# A nanobody against the strands of Spore-associated protein A

A tryptophan, set among acidic residues and threonines on a surface of strands, marked the site on Spore-associated protein A from Streptomycetaceae. The binder was a 120-residue nanobody. All structures, and all gains or losses in binding, were computed rather than measured.

Target: MNAVRRRAASTAAALALTAAATLAATGTAEAAVGPSVCGAGYNVVETANIGSVGKLYLTWNASTGKNCAVTIRNAPGPAVWMEVWVTRLDTGAGDVDNGDYTQYAGPVYINGRGTCIAFGGTIGNVSVTRGPGHCG

Starting binder: QWQLVESGGGLVQAGGSLRLSCTASGFTDEIFNFAWYRQTAGNEREWVAFIDYYGDATYAKSVKGRFTISRDNAKNTVYLQMNSLKPEDTAVYYCATWVRGSRRSLTLHWGQGTPVTVSS

This is the structural model for those sequences.
Amino acid sequence: MNAVRRRAASTAAALALTAAATLAATGTAEAAVGPSVCGAGYNVVETANIGSVGKLYLTWNASTGKNCAVTIRNAPGPAVWMEVWVTRLDTGAGDVDNGDYTQYAGPVYINGRGTCIAFGGTIGNVSVTRGPGHCG
Amino acid sequence: QWQLVESGGGLVQAGGSLRLSCTASGFTDEIFNFAWYRQTAGNEREWVAFIDYYGDATYAKSVKGRFTISRDNAKNTVYLQMNSLKPEDTAVYYCATWVRGSRRSLTLHWGQGTPVTVSS
């Protein structure tokens, strides 16, 4: 089952002061979607463009020893095929998320301590793959 | 029962070329990414090249510019074109594939390996 939307802005009451306020709240909600969806303690270690339509992020949490990856559109819109995956190259273990999404795919996680990581992301028919790297 | 069948290995002189193939069949879940690994006696397998479902590829530094990975999704086949071969490329080459299941899982599957020997 594919989720159409992972998170939505709910500032409609503030935006109803004028018709223009509705658009501003929507834009504010879009600016909040970023690699922080990986959670506290995850810091970006690589960013890659997915053509002109979005970005792929790899993050690292030194406390947990995990990497997290997320694919994020530059602008939200109607649901399109989106995907993010991450794998450790020593064992091949990995995690993947995909579906028709409006804003982002993921987060996906892997124990990345002591191994090199490959990761990738897709929006529609545009994709990018990175790695191996981040071998700590 | 699933299979990963490598072919194209053999003996070649330094500076020569080989083309490896690996066909995946009989998997019940979707074939996703492919990779080539290699292993010399007494050492761990090392990654050589990776290709995602959409055809984007990455390479180990030791082979970049000499090797090319490609795939044919209609045939569930991955290839490794190996040019300008060196004696240090001598190894057993393994095809690997990730298969994506219904619960956000990726599982790695290995071929049996195909030996490549590069003589000086």

Numbering ran sequentially along each chain, without an antibody scheme. Each mutant was made from the template, the best design up to that point. Changed residues always belonged to the binder, and their contact partners to the target.

## The loops over the strands

The first mutant carried tryptophan in place of Asp52, asparagine in place of Arg104 and histidine in place of Leu106. Asp52 had hydrogen-bonded to target Thr129, Arg104 had formed a salt bridge with Asp95, and Leu106 had rested along Gly94 to Val96. The predicted interaction lost much of its strength against the template. No reliable pose emerged, so contacts could not explain the loss.

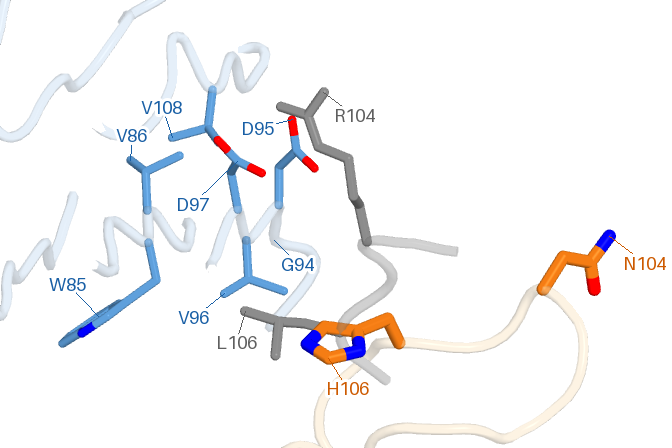
His106 and Asn104 near target Gly94 to Asp97, laid onto the template's pose, with old side chains gray, new ones orange and target residues blue. These views use one predicted model apiece and draw its polar contacts as dashes; the description keeps to bonds found in a majority of the models.

Next came tyrosine in place of Phe32, a CDR1 residue lying against target Glu83 and Trp85. Following this change, the modelled complex showed impaired binding. Tyr32 hydrogen-bonded to Glu83 but left Trp85, suggesting that the polar bond did not repay the lost aromatic packing.

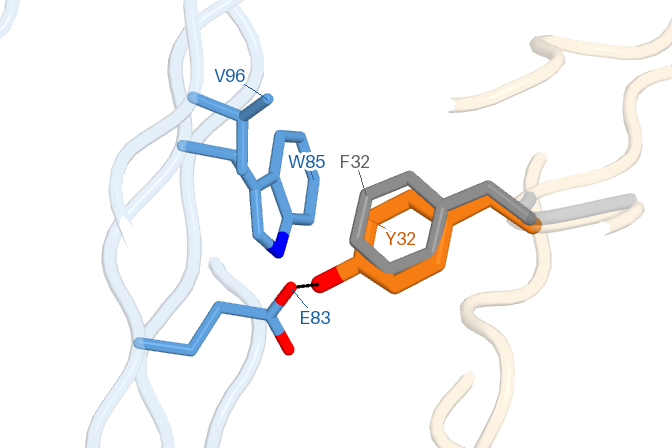
Tyrosine in place of Phe32, with target Glu83, Trp85 and Val96.

Glutamine in place of Tyr54 came with threonine in place of Trp98 and tyrosine in place of Leu108. Tyr54 had hydrogen-bonded to target Trp81 and Glu83, Trp98 had engaged Thr87 and Gly92, and Leu108 had touched Gly92. The computed takeaway: binding deteriorated. Gln54 bonded to Ser127 and Tyr108 reached Thr91, but Thr98 made no lasting contact. Removing the rings at 54 and 98 probably left too little surface covered.

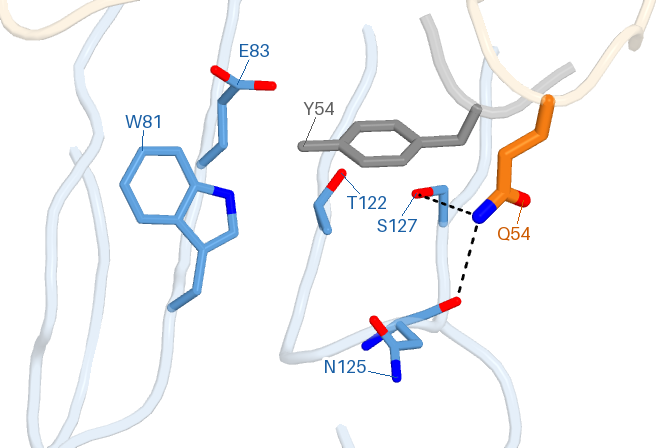
Glutamine in place of Tyr54, with target Trp81, Glu83 and Ser127.

Another mutant had histidine in place of Asn33, leucine in place of Arg100 and glycine in place of Ser105. Arg100 had formed a salt bridge with target Glu83, while Asn33 had grazed Trp85 and Ser105 had grazed Val96. Its predicted grip was looser than before. The pose shifted, with His33 against Trp85, Leu100 against Val96 and Gly105 out of contact. The missing charge pair may have contributed.

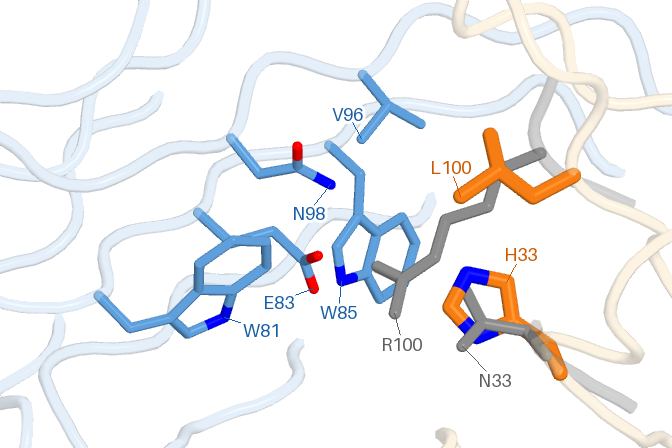
Binder Leu100 and His33, with target Glu83, Trp85 and Val96.

## CDR2 and the stretch around target Gly131

Tyrosine in place of Phe32 and histidine in place of Asn33 returned alongside tyrosine in place of Thr58, which had hydrogen-bonded to the backbone of target Gly131. The modelled interaction kept about the template's strength. Tyr32 and His33 both met Trp85, while Tyr58 covered Thr129, Gly131 and Pro132. This extra packing may have offset the cost of Tyr32, but the template stayed as it was.

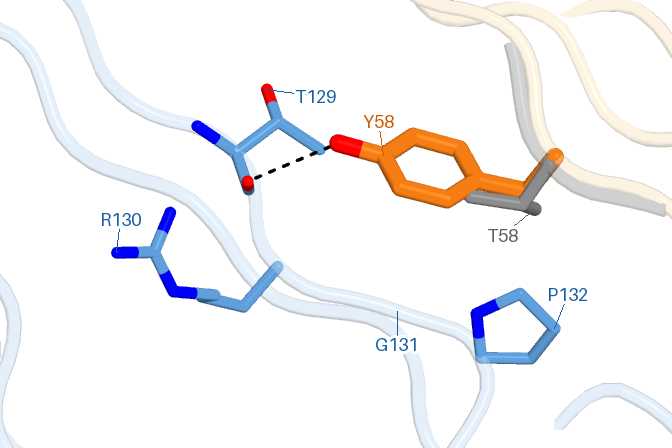
Tyrosine in place of Thr58 beside target Thr129 to Pro132, with the old binder laid onto the new pose.

Leucine in place of Thr58 was combined with phenylalanine in place of Trp98 and valine in place of Gly101. Thr58 had bonded to target Gly131 and Trp98 to Thr87 and Gly92, whereas Gly101 had no regular partner. Following these changes, the complex showed improved predicted binding, and this mutant became the template. Leu58 lay along Thr129 to Gly131, Phe98 stayed on Gly92, and Val101 remained free. Binder Arg103 gained a salt bridge to Asp97 and a backbone hydrogen bond to Asn98, while binder Arg104 lost its bridge to Asp95. Broader packing or a resettled CDR3 could have been responsible.

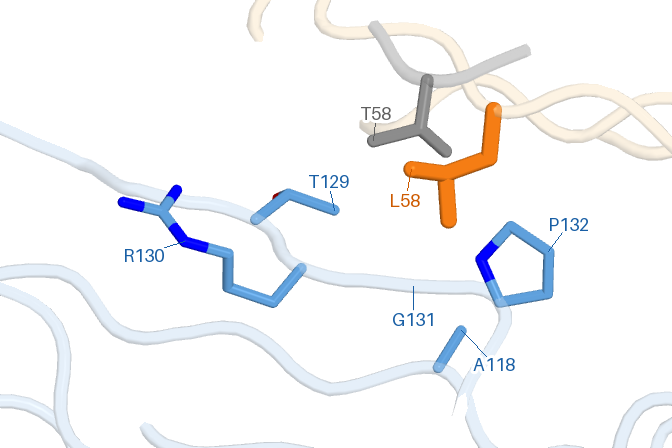
Leucine in place of Thr58, with target Thr129, Arg130 and Gly131.

## Around target Glu83 and Val96

The next mutant had tryptophan in place of Phe32, proline in place of Asn33 and glutamate in place of Asp56. Phe32 had covered target Glu83 and Trp85, Asn33 had brushed Trp85, and Asp56 had skimmed Ser127 to Thr129. The takeaway from the prediction: binding deteriorated sharply. Trp32 moved to Val96, Pro33 lost contact and Glu56 met Thr129. Binder Arg100 and Arg103 lost their salt bridges, perhaps because a bulkier, stiffer CDR1 displaced CDR3.

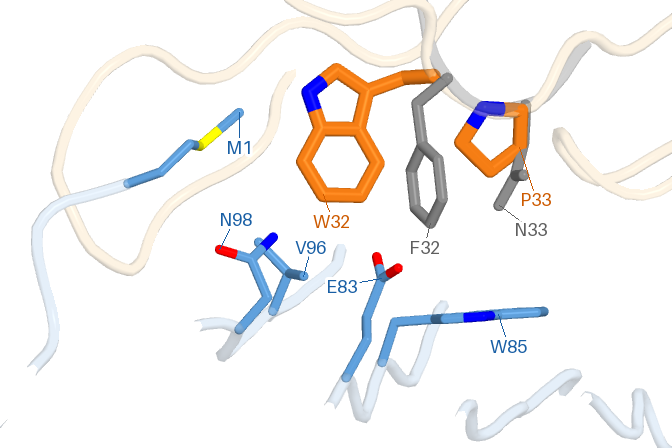
Binder Trp32 and Pro33, with target Glu83, Trp85 and Val96.

Arginine in place of Ser105 altered a CDR3 position in glancing contact with target Val96. The modelled grip was far tighter than before, and the change entered the template. Arg105 still only grazed Val96, so direct contacts did not explain the gain. Longer-range attraction to the target's acidic strand was one possibility.

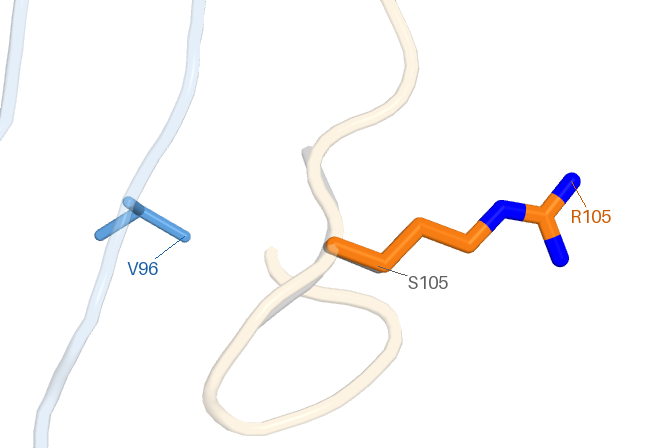
Arginine in place of Ser105, with target Val96.

Lysine in place of Tyr53 changed a CDR2 residue without a consistent target partner. The computed interaction lost a great deal of strength against the template. Lys53 formed a salt bridge with target Glu83, while binder Arg100 lost its own. The two cations may have competed, or the tyrosine may have supported the loop.

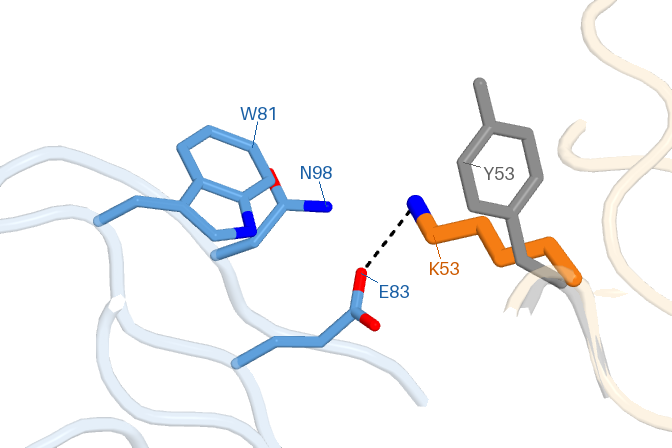
Lysine in place of Tyr53, with target Trp81, Glu83 and Asn98.

## CDR3 along target Asp97 and Asn98

Glutamate in place of Asp52 accompanied histidines in place of Arg103 and Leu108. Asp52 had bonded to target Thr129, Arg103 had engaged Asp97, Asn98 and Tyr101, and Leu108 had sat on Gly92. Following these changes, the predicted complex showed impaired binding. Glu52 touched Thr129 without the hydrogen bond, and His103 held Asn98 without the Asp97 salt bridge, as expected of a mostly neutral side chain. A new bond from His108 to the Thr91 backbone apparently did not compensate.

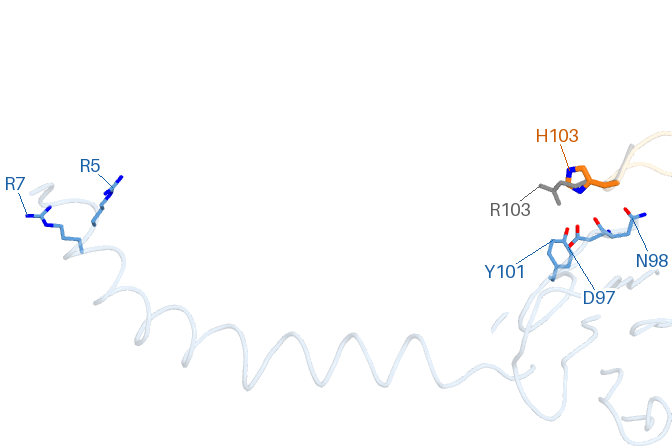
Histidine in place of Arg103, with target Asp97, Asn98 and Tyr101.

Lysine in place of Arg100, isoleucine in place of Arg103 and glycine in place of Arg104 came together. Arg100 had paired with target Glu83, and the other two with Asp97. The modelled takeaway: binding deteriorated greatly. Lys100 kept the Glu83 bridge, but Ile103 and Gly104 scarcely reached the target, making the loss of charge pairing with Asp97 a likely cause.

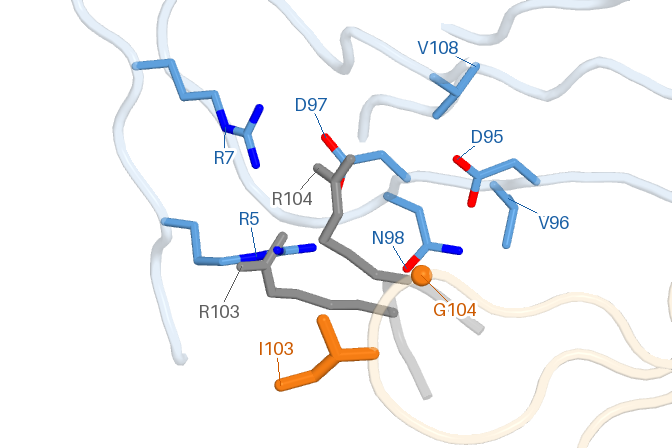
Binder Ile103 and Gly104, with target Arg5, Asp95 and Asp97.

## CDR1 and the neighbouring loops

Proline in place of Ile31 changed a CDR1 residue with no lasting target contact. The predicted grip was far looser than before. Pro31 also stayed clear of the target, yet binder Tyr37 and Arg103 lost hydrogen bonds to the backbones of Gly92 and Asn98, respectively. Proline may have distorted the loop and disturbed its neighbours.

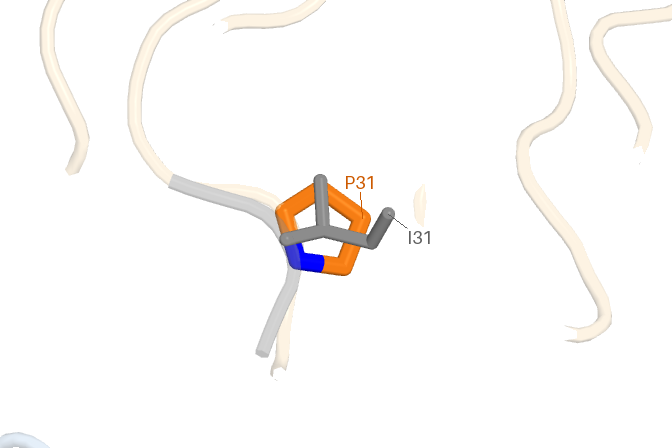
Proline in place of binder Ile31.

Leucine in place of Arg100, the partner of target Glu83, was then tried alone. The computed interaction was much weaker than the template's. Leu100 settled on Val96, the pose shifted, and binder Arg103 released Asn98. In this template, the arginine seemed to help position CDR3.

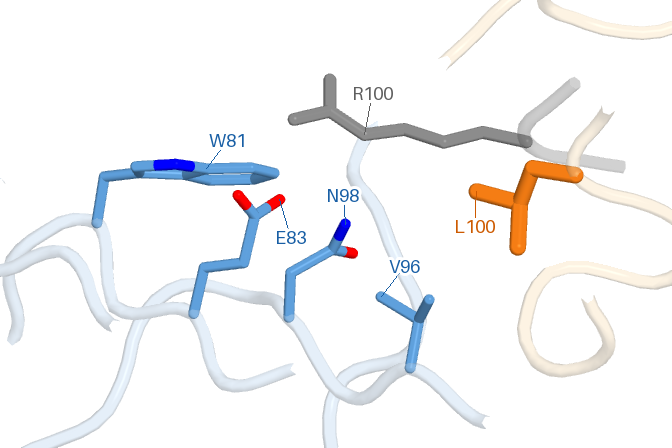
Leucine in place of Arg100, with target Glu83, Val96 and Asn98.

Isoleucine went in place of Asn33, which had lightly touched target Trp85. Following this change, the modelled complex showed severely impaired binding. Ile33 found no partner, the pose moved, and binder Tyr37 and Arg103 again lost their bonds to Gly92 and Asn98. Position 33 probably mattered indirectly, through loop shape.

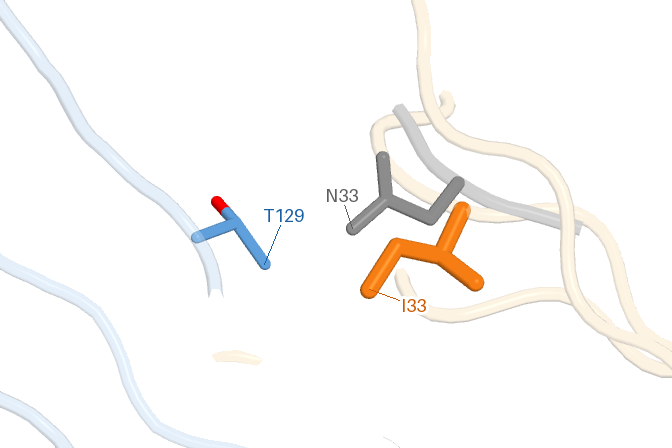
Isoleucine in place of Asn33, with target Thr129 and the old binder laid onto the new pose.

Threonine in place of Asp56 came with leucine in place of Arg100 and glycine in place of Thr107. Asp56 had skimmed target Ser127 and Thr129, Arg100 had paired with Glu83, and Thr107 had no regular contact. The predicted takeaway: binding improved, and all three changes were kept. Thr56 rested on Thr129, Leu100 on Val96, and Gly107 remained free, while binder Arg103 added a hydrogen bond to the Asn98 backbone. Since Leu100 alone had been costly, Thr56 packing, Gly107 flexibility or both presumably made the Glu83 bridge dispensable.

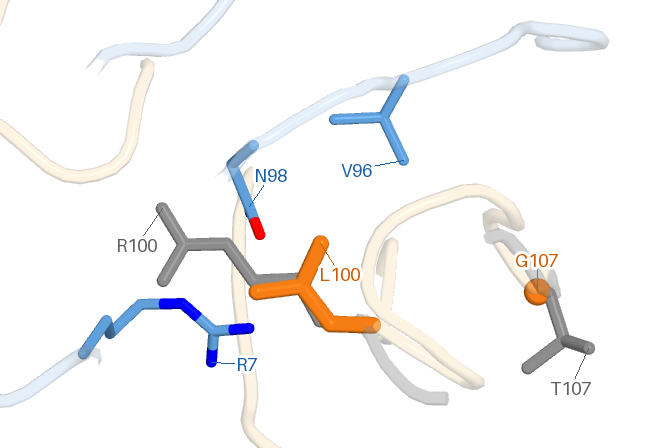
Binder Leu100 and Gly107, with target Arg7, Val96 and Asn98 and the old binder laid onto the new pose.

## The whole interface

That mutant was the best overall, predicted to bind far better than the start. It carried Thr56, Leu58, Phe98, Leu100, Val101, Arg105 and Gly107.

Final binder: QWQLVESGGGLVQAGGSLRLSCTASGFTDEIFNFAWYRQTAGNEREWVAFIDYYGTALYAKSVKGRFTISRDNAKNTVYLQMNSLKPEDTAVYYCATFVLVSRRRLGLHWGQGTPVTVSS

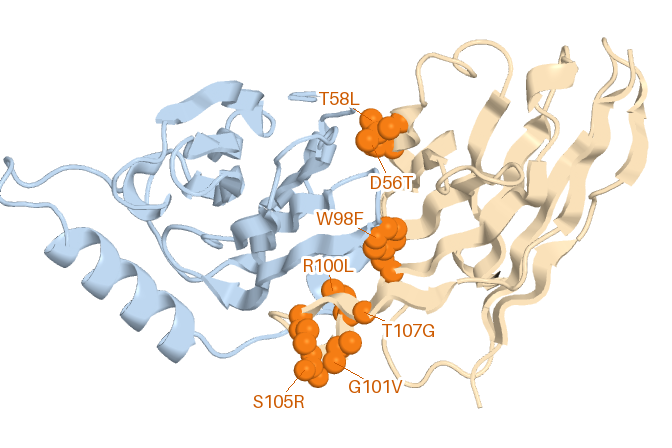
The final complex, with the target pale blue, the binder pale orange and side chains differing from the start as orange spheres.

The predictions favored broad aromatic and aliphatic coverage: binder Phe32 and Phe50 on target Trp85, Tyr54 on Thr122 and Ser127, Leu58 along Thr129 to Gly131, Phe98 and Leu108 on Gly92, and Leu106 along Gly94 to Val96. Framework Tyr37 and Trp47, never varied, covered target Leu89, and binder Asp52 supplied a hydrogen bond to Thr129.

They also favored a positively charged CDR3, with Arg103 along target Asn98, Arg104 paired with Asp97, and Arg105, the only gain traced to a single change. Position 100 suited arginine facing target Glu83, or leucine on Val96 when Thr56 and Gly107 came with it. The changes to avoid, by these predictions, were Leu100 alone, tyrosine alone at 32, and proline at 31, isoleucine at 33 or lysine at 53, three positions that mattered despite hardly touching the target.